# A helical minibinder for translation initiation factor IF-1

The starting design was a 78-residue minibinder that laid its first two helices against translation initiation factor IF-1 from Verrucomicrobiota. All structures and binding outcomes here came from a prediction model, and none was measured experimentally.

Target: MAREDAIKAEGSVVEALPNTVYRVELANGHQVMAHFKRRAMAREIRLVPGDKVILEMTPFDLSTGCIIWNQEKV

Starting design: SVEMEIKEVKPYFDFLKLVVAQQGEDKQIARFFKAVVKRFARAAEEVRREVRKAARELLKKVDNFPKLKKAVEEYLAQ

Predicted starting complex, target first:
Amino acid sequence: MAREDAIKAEGSVVEALPNTVYRVELANGHQVMAHFKRRAMAREIRLVPGDKVILEMTPFDLSTGCIIWNQEKV
Amino acid sequence: SVEMEIKEVKPYFDFLKLVVAQQGEDKQIARFFKAVVKRFARAAEEVRREVRKAARELLKKVDNFPKLKKAVEEYLAQ
């Protein structure tokens, strides 16, 4: 269960980094280092620049977040 | 440092405005706002003044978010 003070924000992948980390950019230009919240998603999904995601972020650190959703491709 | 803490205030409030613009959930945004202002509650007066200024600007954008609006108004009334 997400923390009570966590919140969702939309973003787009800018870059895939080592160790299943992604650089994600929010609409206001803020960049976030993110990883999938669930390990199964991290194993099965590889994101590329331009992919849409939803991040879960906390008030303690705006530089990092968890990916809780990604847009599937057709 | 006080200067670094002042610089941290704007990013949090820019993020709050972004989530409001993205039609985020009122209750979750209100909780996030409360956590943000609590983080700065024991900061120097200059930092607290900057937080109150940012909160006044946020208040202009939250009419469709009654729980967030109430949280911001209660904070500013202190």
């Amino acid at each position: 269960m997400a923390r009570e003070d966590a919140i969702k924000a939309e973003g787009s992948v800018v870059e895939a980094l080592p160790n299943t980390v992604y650089r994600v950019e929010l609409a206001n230009g803020h960049q976030v280092m993110a990883h999938f919240k669930r390990r199964a998603m991290a194993r099965e999904i590889r994101l590329v620049p331009g992919d849409k995601v939803i991040l879960e972020m906390t008030p303690f650190d705006l530089s990092t977040g968890c990916i809780i959703w990604n847009q599937e491709k057709v | 440092s006080v200067e670094m803490e002042i610089k941290e205030v704007k990013p949090y409030f820019d993020f709050l405005k972004l989530v409001v613009a993205q039609q985020g959930e009122d209750k979750q945004i209100a909780r996030f706002f409360k956590a943000v202002v609590k983080r700065f509650a024991r900061a120097a007066e200059e930092v607290r003044r900057e937080v109150r200024k940012a909160a006044r600007e946020l208040l202009k954008k939250v009419d469709n978010f009654p729980k967030l609006k109430k949280a911001v108004e209660e904070y500013l009334a202190q």

On the binder's first helix, Tyr12, Phe15, Leu18, Val19 and Gln22 reached from the target's Pro59 loop across its strands to Glu10. On the second, Ile29, Phe32 and Ala35 covered the stretch around target Asp5, Ile7 and Pro59. This design was the first parent sequence, the running best from which mutants were made and against which they were judged.

## Around target Ile7

The first mutant put tryptophan in place of Val19 and methionine in place of Ile29, both of which had packed against target Ile7. The pair was predicted to be strongly deleterious. The model found no convincing placement for the binder, perhaps because the indole ring needed more room than valine had left.

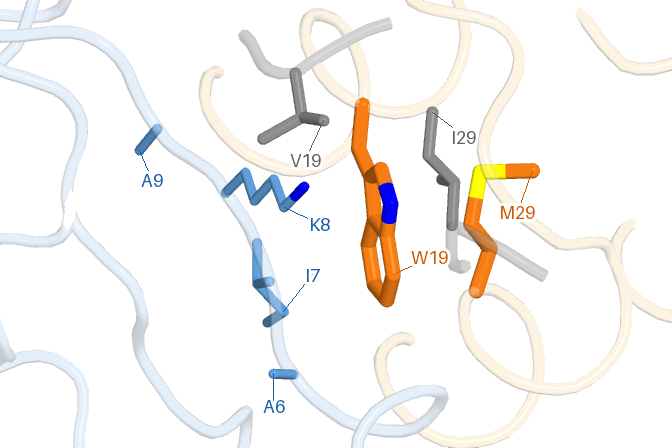
Tryptophan at 19 and methionine at 29 near target Ile7, with old side chains gray, new ones orange and target residues blue. Dashes in these pictures mark polar contacts in a single prediction; the text goes by what most predictions agree on, which may be fewer bonds.

Next came methionine in place of Phe15, alanine in place of Gln28 and glutamine in place of Phe32. Phe15 had touched target Ile7, Ala9, Leu26, Met57 and Leu62; Gln28 had grazed Ala6 and Ile7; Phe32 had covered Ile7, Thr58 and Pro59. By the model, this mutant was far less likely to bind. Met15 kept much of the old packing, but Gln32 turned toward target Asp5 and Ala6, and the binder's Val19 and Ile29 lost Ile7. Weaker nonpolar cover there was a plausible cause.

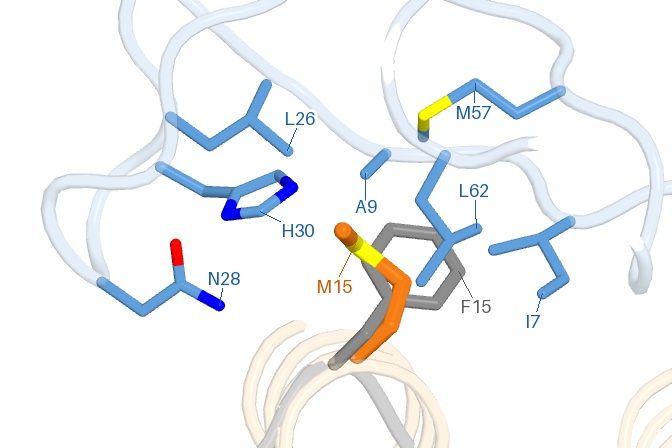
Methionine in place of Phe15, near target Ile7, Leu26, His30, Met57 and Leu62.

## The flanks of the two helices

Serine went in place of Arg31, which had brushed target Glu4 and Asp5, and phenylalanine in place of Val36, which had skimmed Pro59. The prediction was neutral, and the parent stayed. Ser31 rested on target Asp5 while Phe36 remained peripheral. New hydrogen bonds from the binder's Tyr12 to the backbone of target Asp61 and Leu62 may have offset Ile29 losing Ile7.

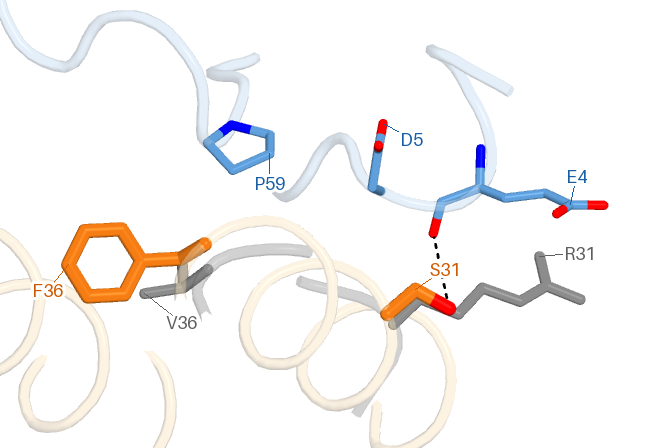
Serine at 31 and phenylalanine at 36, with target Glu4, Asp5 and Pro59.

Leu18 had lain against target Leu26 and Ala27, and Arg39 just within reach of Pro59 and Phe60. Phenylalanine in place of the first and asparagine in place of the second were predicted to be highly deleterious. Phe18 added target Asn28 and Asn39 hydrogen-bonded to the Pro59 backbone, but the binder's Gln22 came away from Glu10, possibly the greater loss.

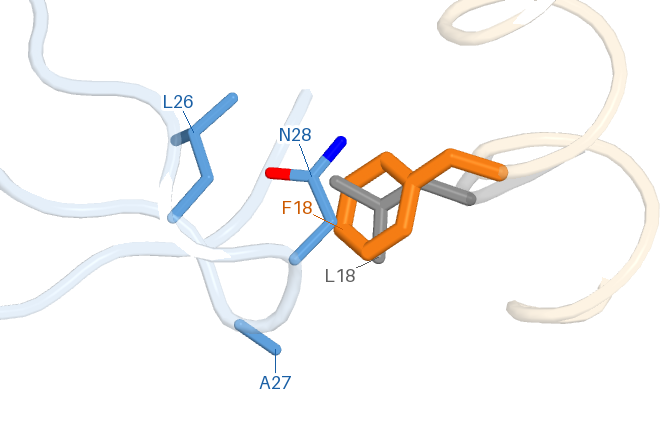
Phenylalanine in place of Leu18, beside target Leu26, Ala27 and Asn28.

Another mutant had methionine in place of Gln22, which had hydrogen-bonded to the backbone of target Glu10, and glutamate in place of the peripheral Arg39. It was much less likely to bind, by the model, and no reliable complex emerged. Methionine lacks glutamine's amide, which may have mattered.

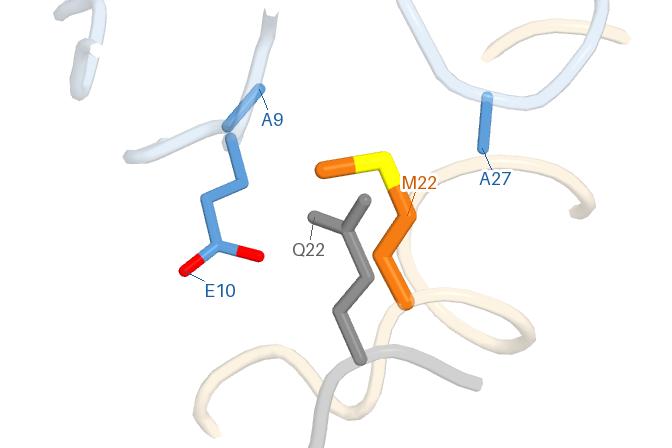
Methionine in place of Gln22, near target Ala9, Glu10 and Ala27.

## The nonpolar center

Leucine was then put in place of both Phe15 and Ile29, which shared target Ile7, and lysine in place of the lightly engaged Gln28. The combination was predicted to be beneficial and became the parent sequence. Leu15 touched only target Ile7 and Met57, Leu29 kept Ile7, and Lys28 hydrogen-bonded to the Arg3 backbone. The binder's Val19 also gained target Ala9, and its Arg31 gained Asp5. A smaller residue at 15 may have let the helices settle better, though no replacement could take sole credit.

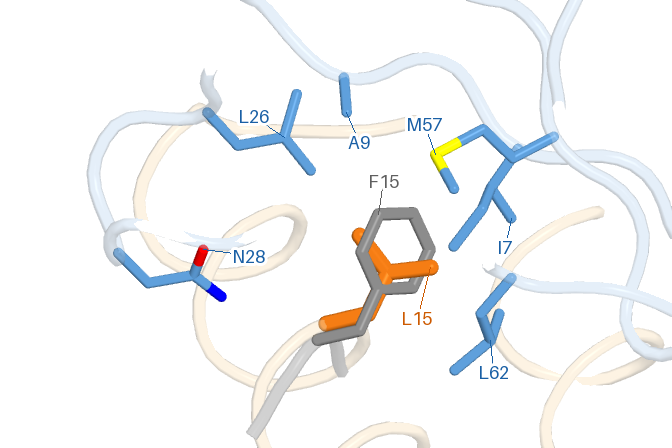
Leucine in place of Phe15, among target Ile7, Ala9, Leu26, Met57 and Leu62.

On that parent, tryptophan went in place of Gln22, valine in place of Leu29 and arginine in place of Phe32. The old residues had held target Glu10, Ile7 and the Ile7–Pro59 patch, respectively. The model judged the change severely deleterious and gave no dependable structure. Losing an amide while bringing charge to a nonpolar patch could explain it.

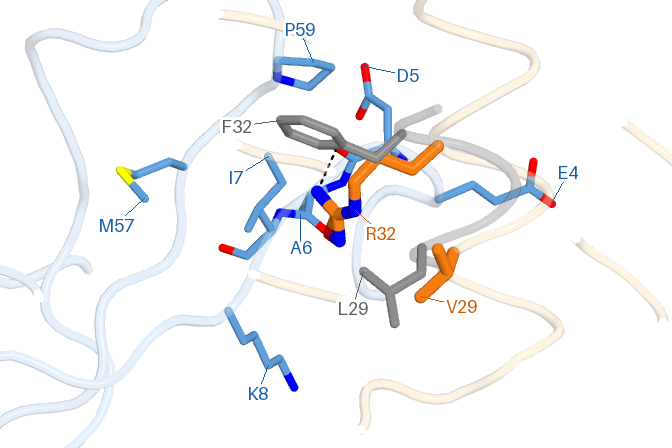
Arginine at 32 and valine at 29, near target Asp5, Ile7, Met57 and Pro59.

Val19 had packed on target Ile7 and Ala9, and Phe32 and Ala35 had both met Pro59. With alanine in place of Val19, leucine in place of Phe32 and threonine in place of Ala35, binding became far less likely by the model. The binder's position was uncertain; shrinking 19 and 32 may have left Ile7 poorly covered.

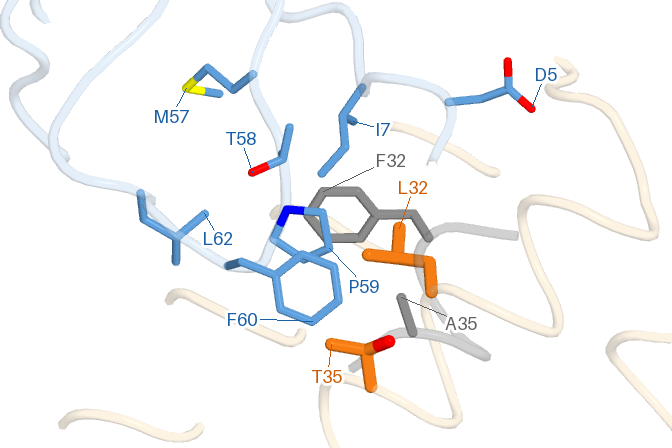
Leucine at 32 and threonine at 35, near target Asp5, Ile7, Thr58 and Pro59.

Phenylalanine was tried in place of both Tyr12 and Leu15, with arginine in place of the binder's Lys61, which had no lasting target contact. Tyr12 had hydrogen-bonded to the target's Pro59 backbone, and Leu15 had touched Ile7 and Met57. The predicted effect was deleterious. Phe12 still packed but lost the hydrogen bond, and Phe15 regained its broad footprint. The binder's Val36 and Arg39 engaged the Pro59 loop, while Val19 lost target Ala9 and Lys28 lost Arg3. Wider contact at 15 apparently did not guarantee a better fit.

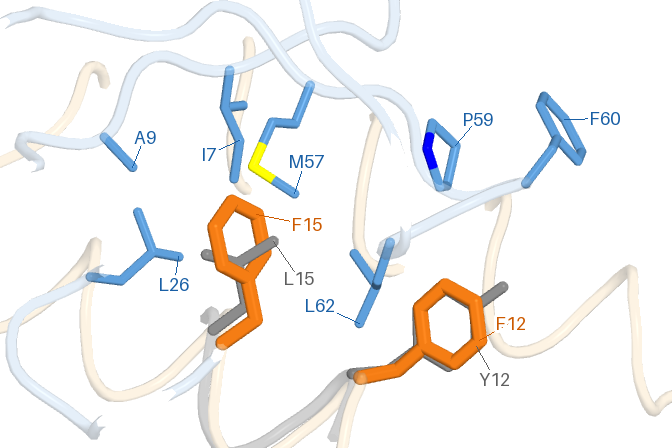
Phenylalanine at 12 and 15, near target Ile7, Met57, Pro59 and Leu62.

## From target Glu10 and Leu26 to Pro59

One mutant combined glycine in place of Leu18, valine in place of Gln22 and leucine in place of Phe32, whose partners had included target Leu26, Glu10 and Pro59, respectively. It was predicted to be strongly deleterious, with no settled binding mode. Glycine offers no side chain for packing and tends to destabilize helices, which may have compounded the loss of the amide and the ring.

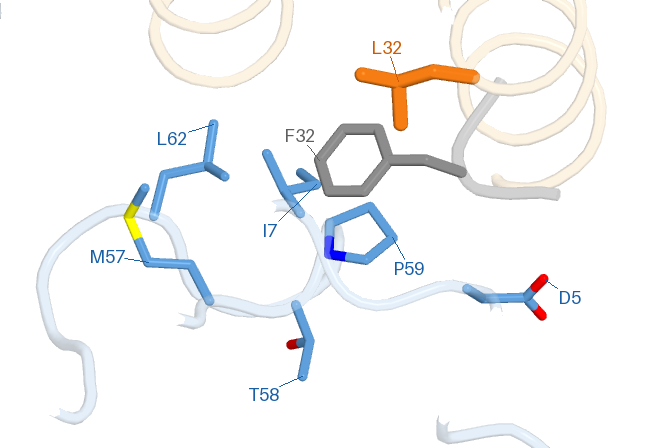
Leucine in place of Phe32, near target Ile7, Thr58 and Pro59.

The same sites then took phenylalanine in place of Leu18, glycine in place of Gln22 and isoleucine in place of Phe32. By the model, binding was much less likely. No trustworthy complex formed, suggesting that a ring at 18 could not make up for the amide and ring removed elsewhere.

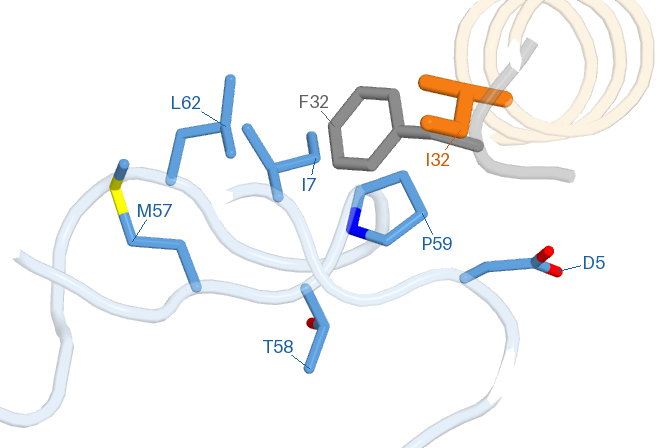
Isoleucine in place of Phe32, near target Ile7, Thr58 and Pro59.

Aspartate went in place of both Leu18 and Glu25, and leucine in place of Ala35. These had touched target Leu26, Lys8 (faintly, from a binder loop) and Pro59, respectively. The prediction was heavily deleterious. Asp18 traded Leu26 for a hydrogen bond to the target's Asn28 backbone, Asp25 made no lasting contact, and Leu35 spread onto Asp5 and Phe60. The binder's Lys28 lost target Arg3. A charged residue was probably a poor neighbor for Leu26.

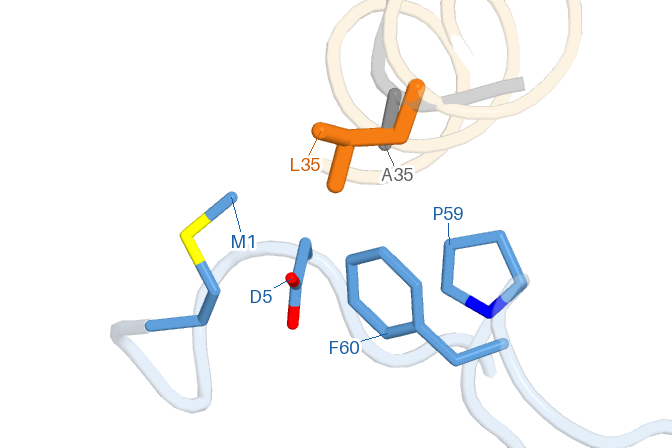
Leucine in place of Ala35, near target Asp5, Pro59 and Phe60.

With aspartate in place of Val19, valine in place of Leu29 and isoleucine in place of Ala35, the next mutant altered packing on target Ile7, Ala9 and Pro59. It was far less likely to bind, by the model, which could not place it with confidence. Burying a carboxylate against Ile7 would be expected to be costly.

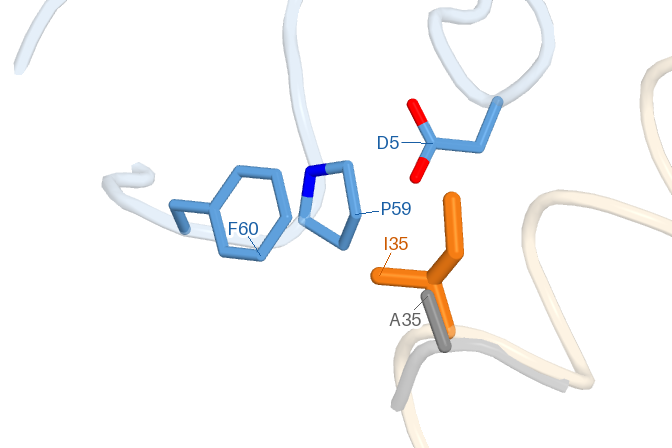
Isoleucine in place of Ala35, laid onto the parent's pose beside target Asp5, Pro59 and Phe60.

## The rim and the target's N-terminal loop

Methionine in place of Leu18 came with arginine in place of Glu25 and serine in place of Arg31. Leu18 had met target Leu26, Glu25 had grazed Lys8, and Arg31 had formed a salt bridge with Glu4. Together these were predicted to be deleterious. Met18 extended to target Ala27 and Asn28, Arg25 found no steady partner, and Ser31 touched Glu4 and Asp5 without the salt bridge. The contacts did not single out a cause.

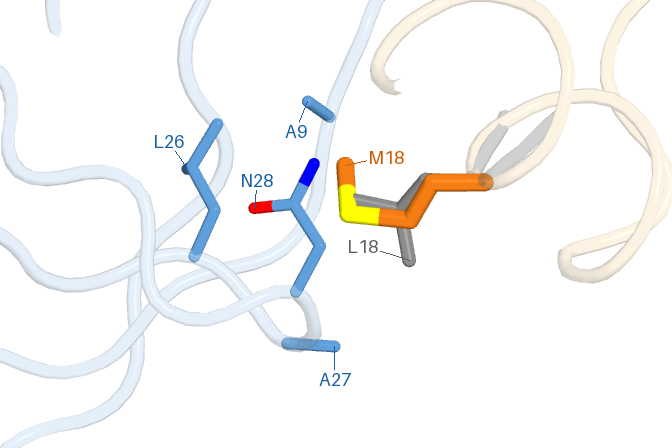
Methionine in place of Leu18, beside target Leu26, Ala27 and Asn28.

Leucine was put in place of both Asp14 and Gln22, and tryptophan in place of Val19. Asp14 had skimmed target Asn28, Gln22 had held Glu10, and Val19 had sat on Ile7 and Ala9. The model rated this highly deleterious and offered no credible complex, consistent with crowding at 19 and a missing amide at 22.

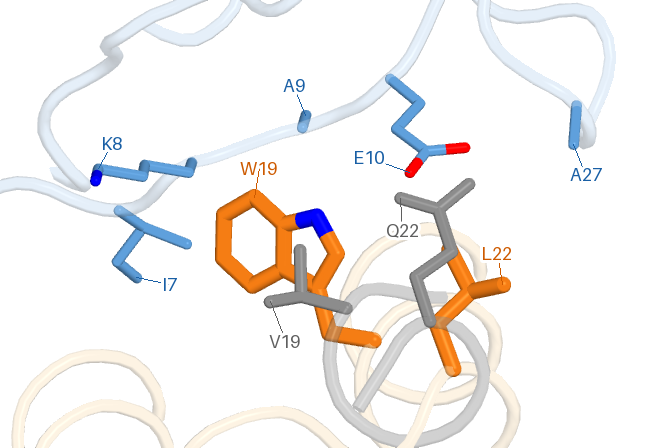
Tryptophan at 19 and leucine at 22, near target Ile7, Ala9 and Glu10.

Glutamate went in place of Pro11, which had brushed target Leu62, and alanine in place of Arg31, the partner of Glu4. This mutant was more likely to bind, by the model, and became the parent sequence. Glu11 only grazed target His30 and Leu62, Ala31 packed on Asp5, and the binder's Lys28 gained Ala6. Its Lys27 now paired with target Glu4. Both new residues suit helices, so a steadier backbone may have helped, though their effects were not separated.

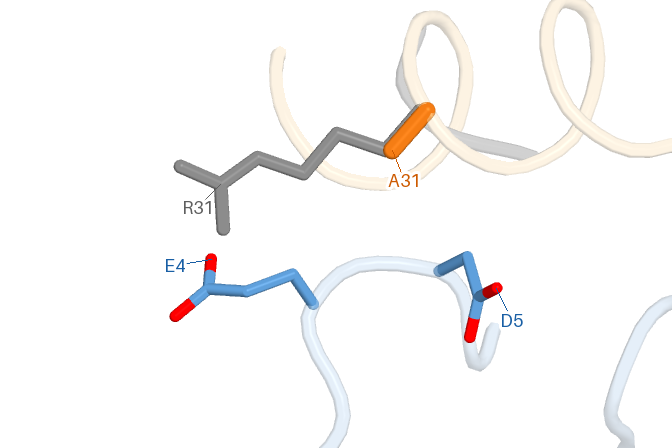
Alanine in place of Arg31, beside target Glu4 and Asp5.

## What IF-1 wants from a binder

That last mutant was the best overall. It carried Glu11, Leu15, Lys28, Leu29 and Ala31, had a confidently modelled interface, and was predicted to be far more likely to bind than the starting design.

Final design: SVEMEIKEVKEYFDLLKLVVAQQGEDKKLAAFFKAVVKRFARAAEEVRREVRKAARELLKKVDNFPKLKKAVEEYLAQ

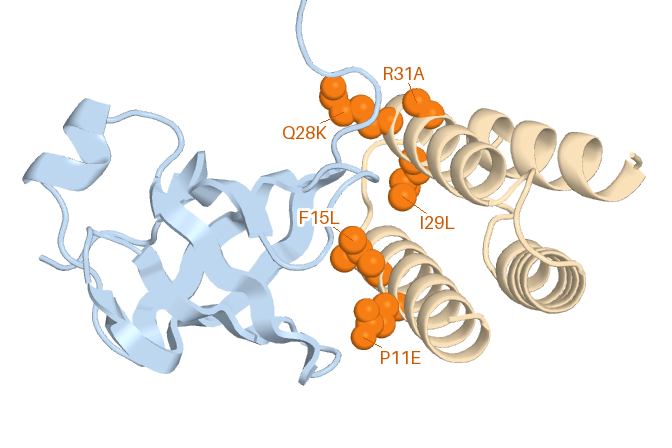
The final complex, with the target pale blue, the binder pale orange and side chains that differ from the start as orange spheres.

The predictions favored nonpolar cover for target Ile7 from the binder's Leu15, Val19, Leu29 and Phe32, with Leu18 on target Leu26 and a small Ala35 against Pro59. Around this center they favored side chains that hydrogen-bond to target backbone: Tyr12 to Pro59, Gln22 to Glu10 and Lys28 to Arg3. Binder position 31 did not need arginine when Lys27 could meet target Glu4.

The predictions argued against charge in the nonpolar center, larger residues at 35, and replacing Leu18, Val19, Gln22 or Phe32. Every mutant altered at one of those positions was less likely to bind by the model, although each carried other replacements too, so the case against any single one remains an inference.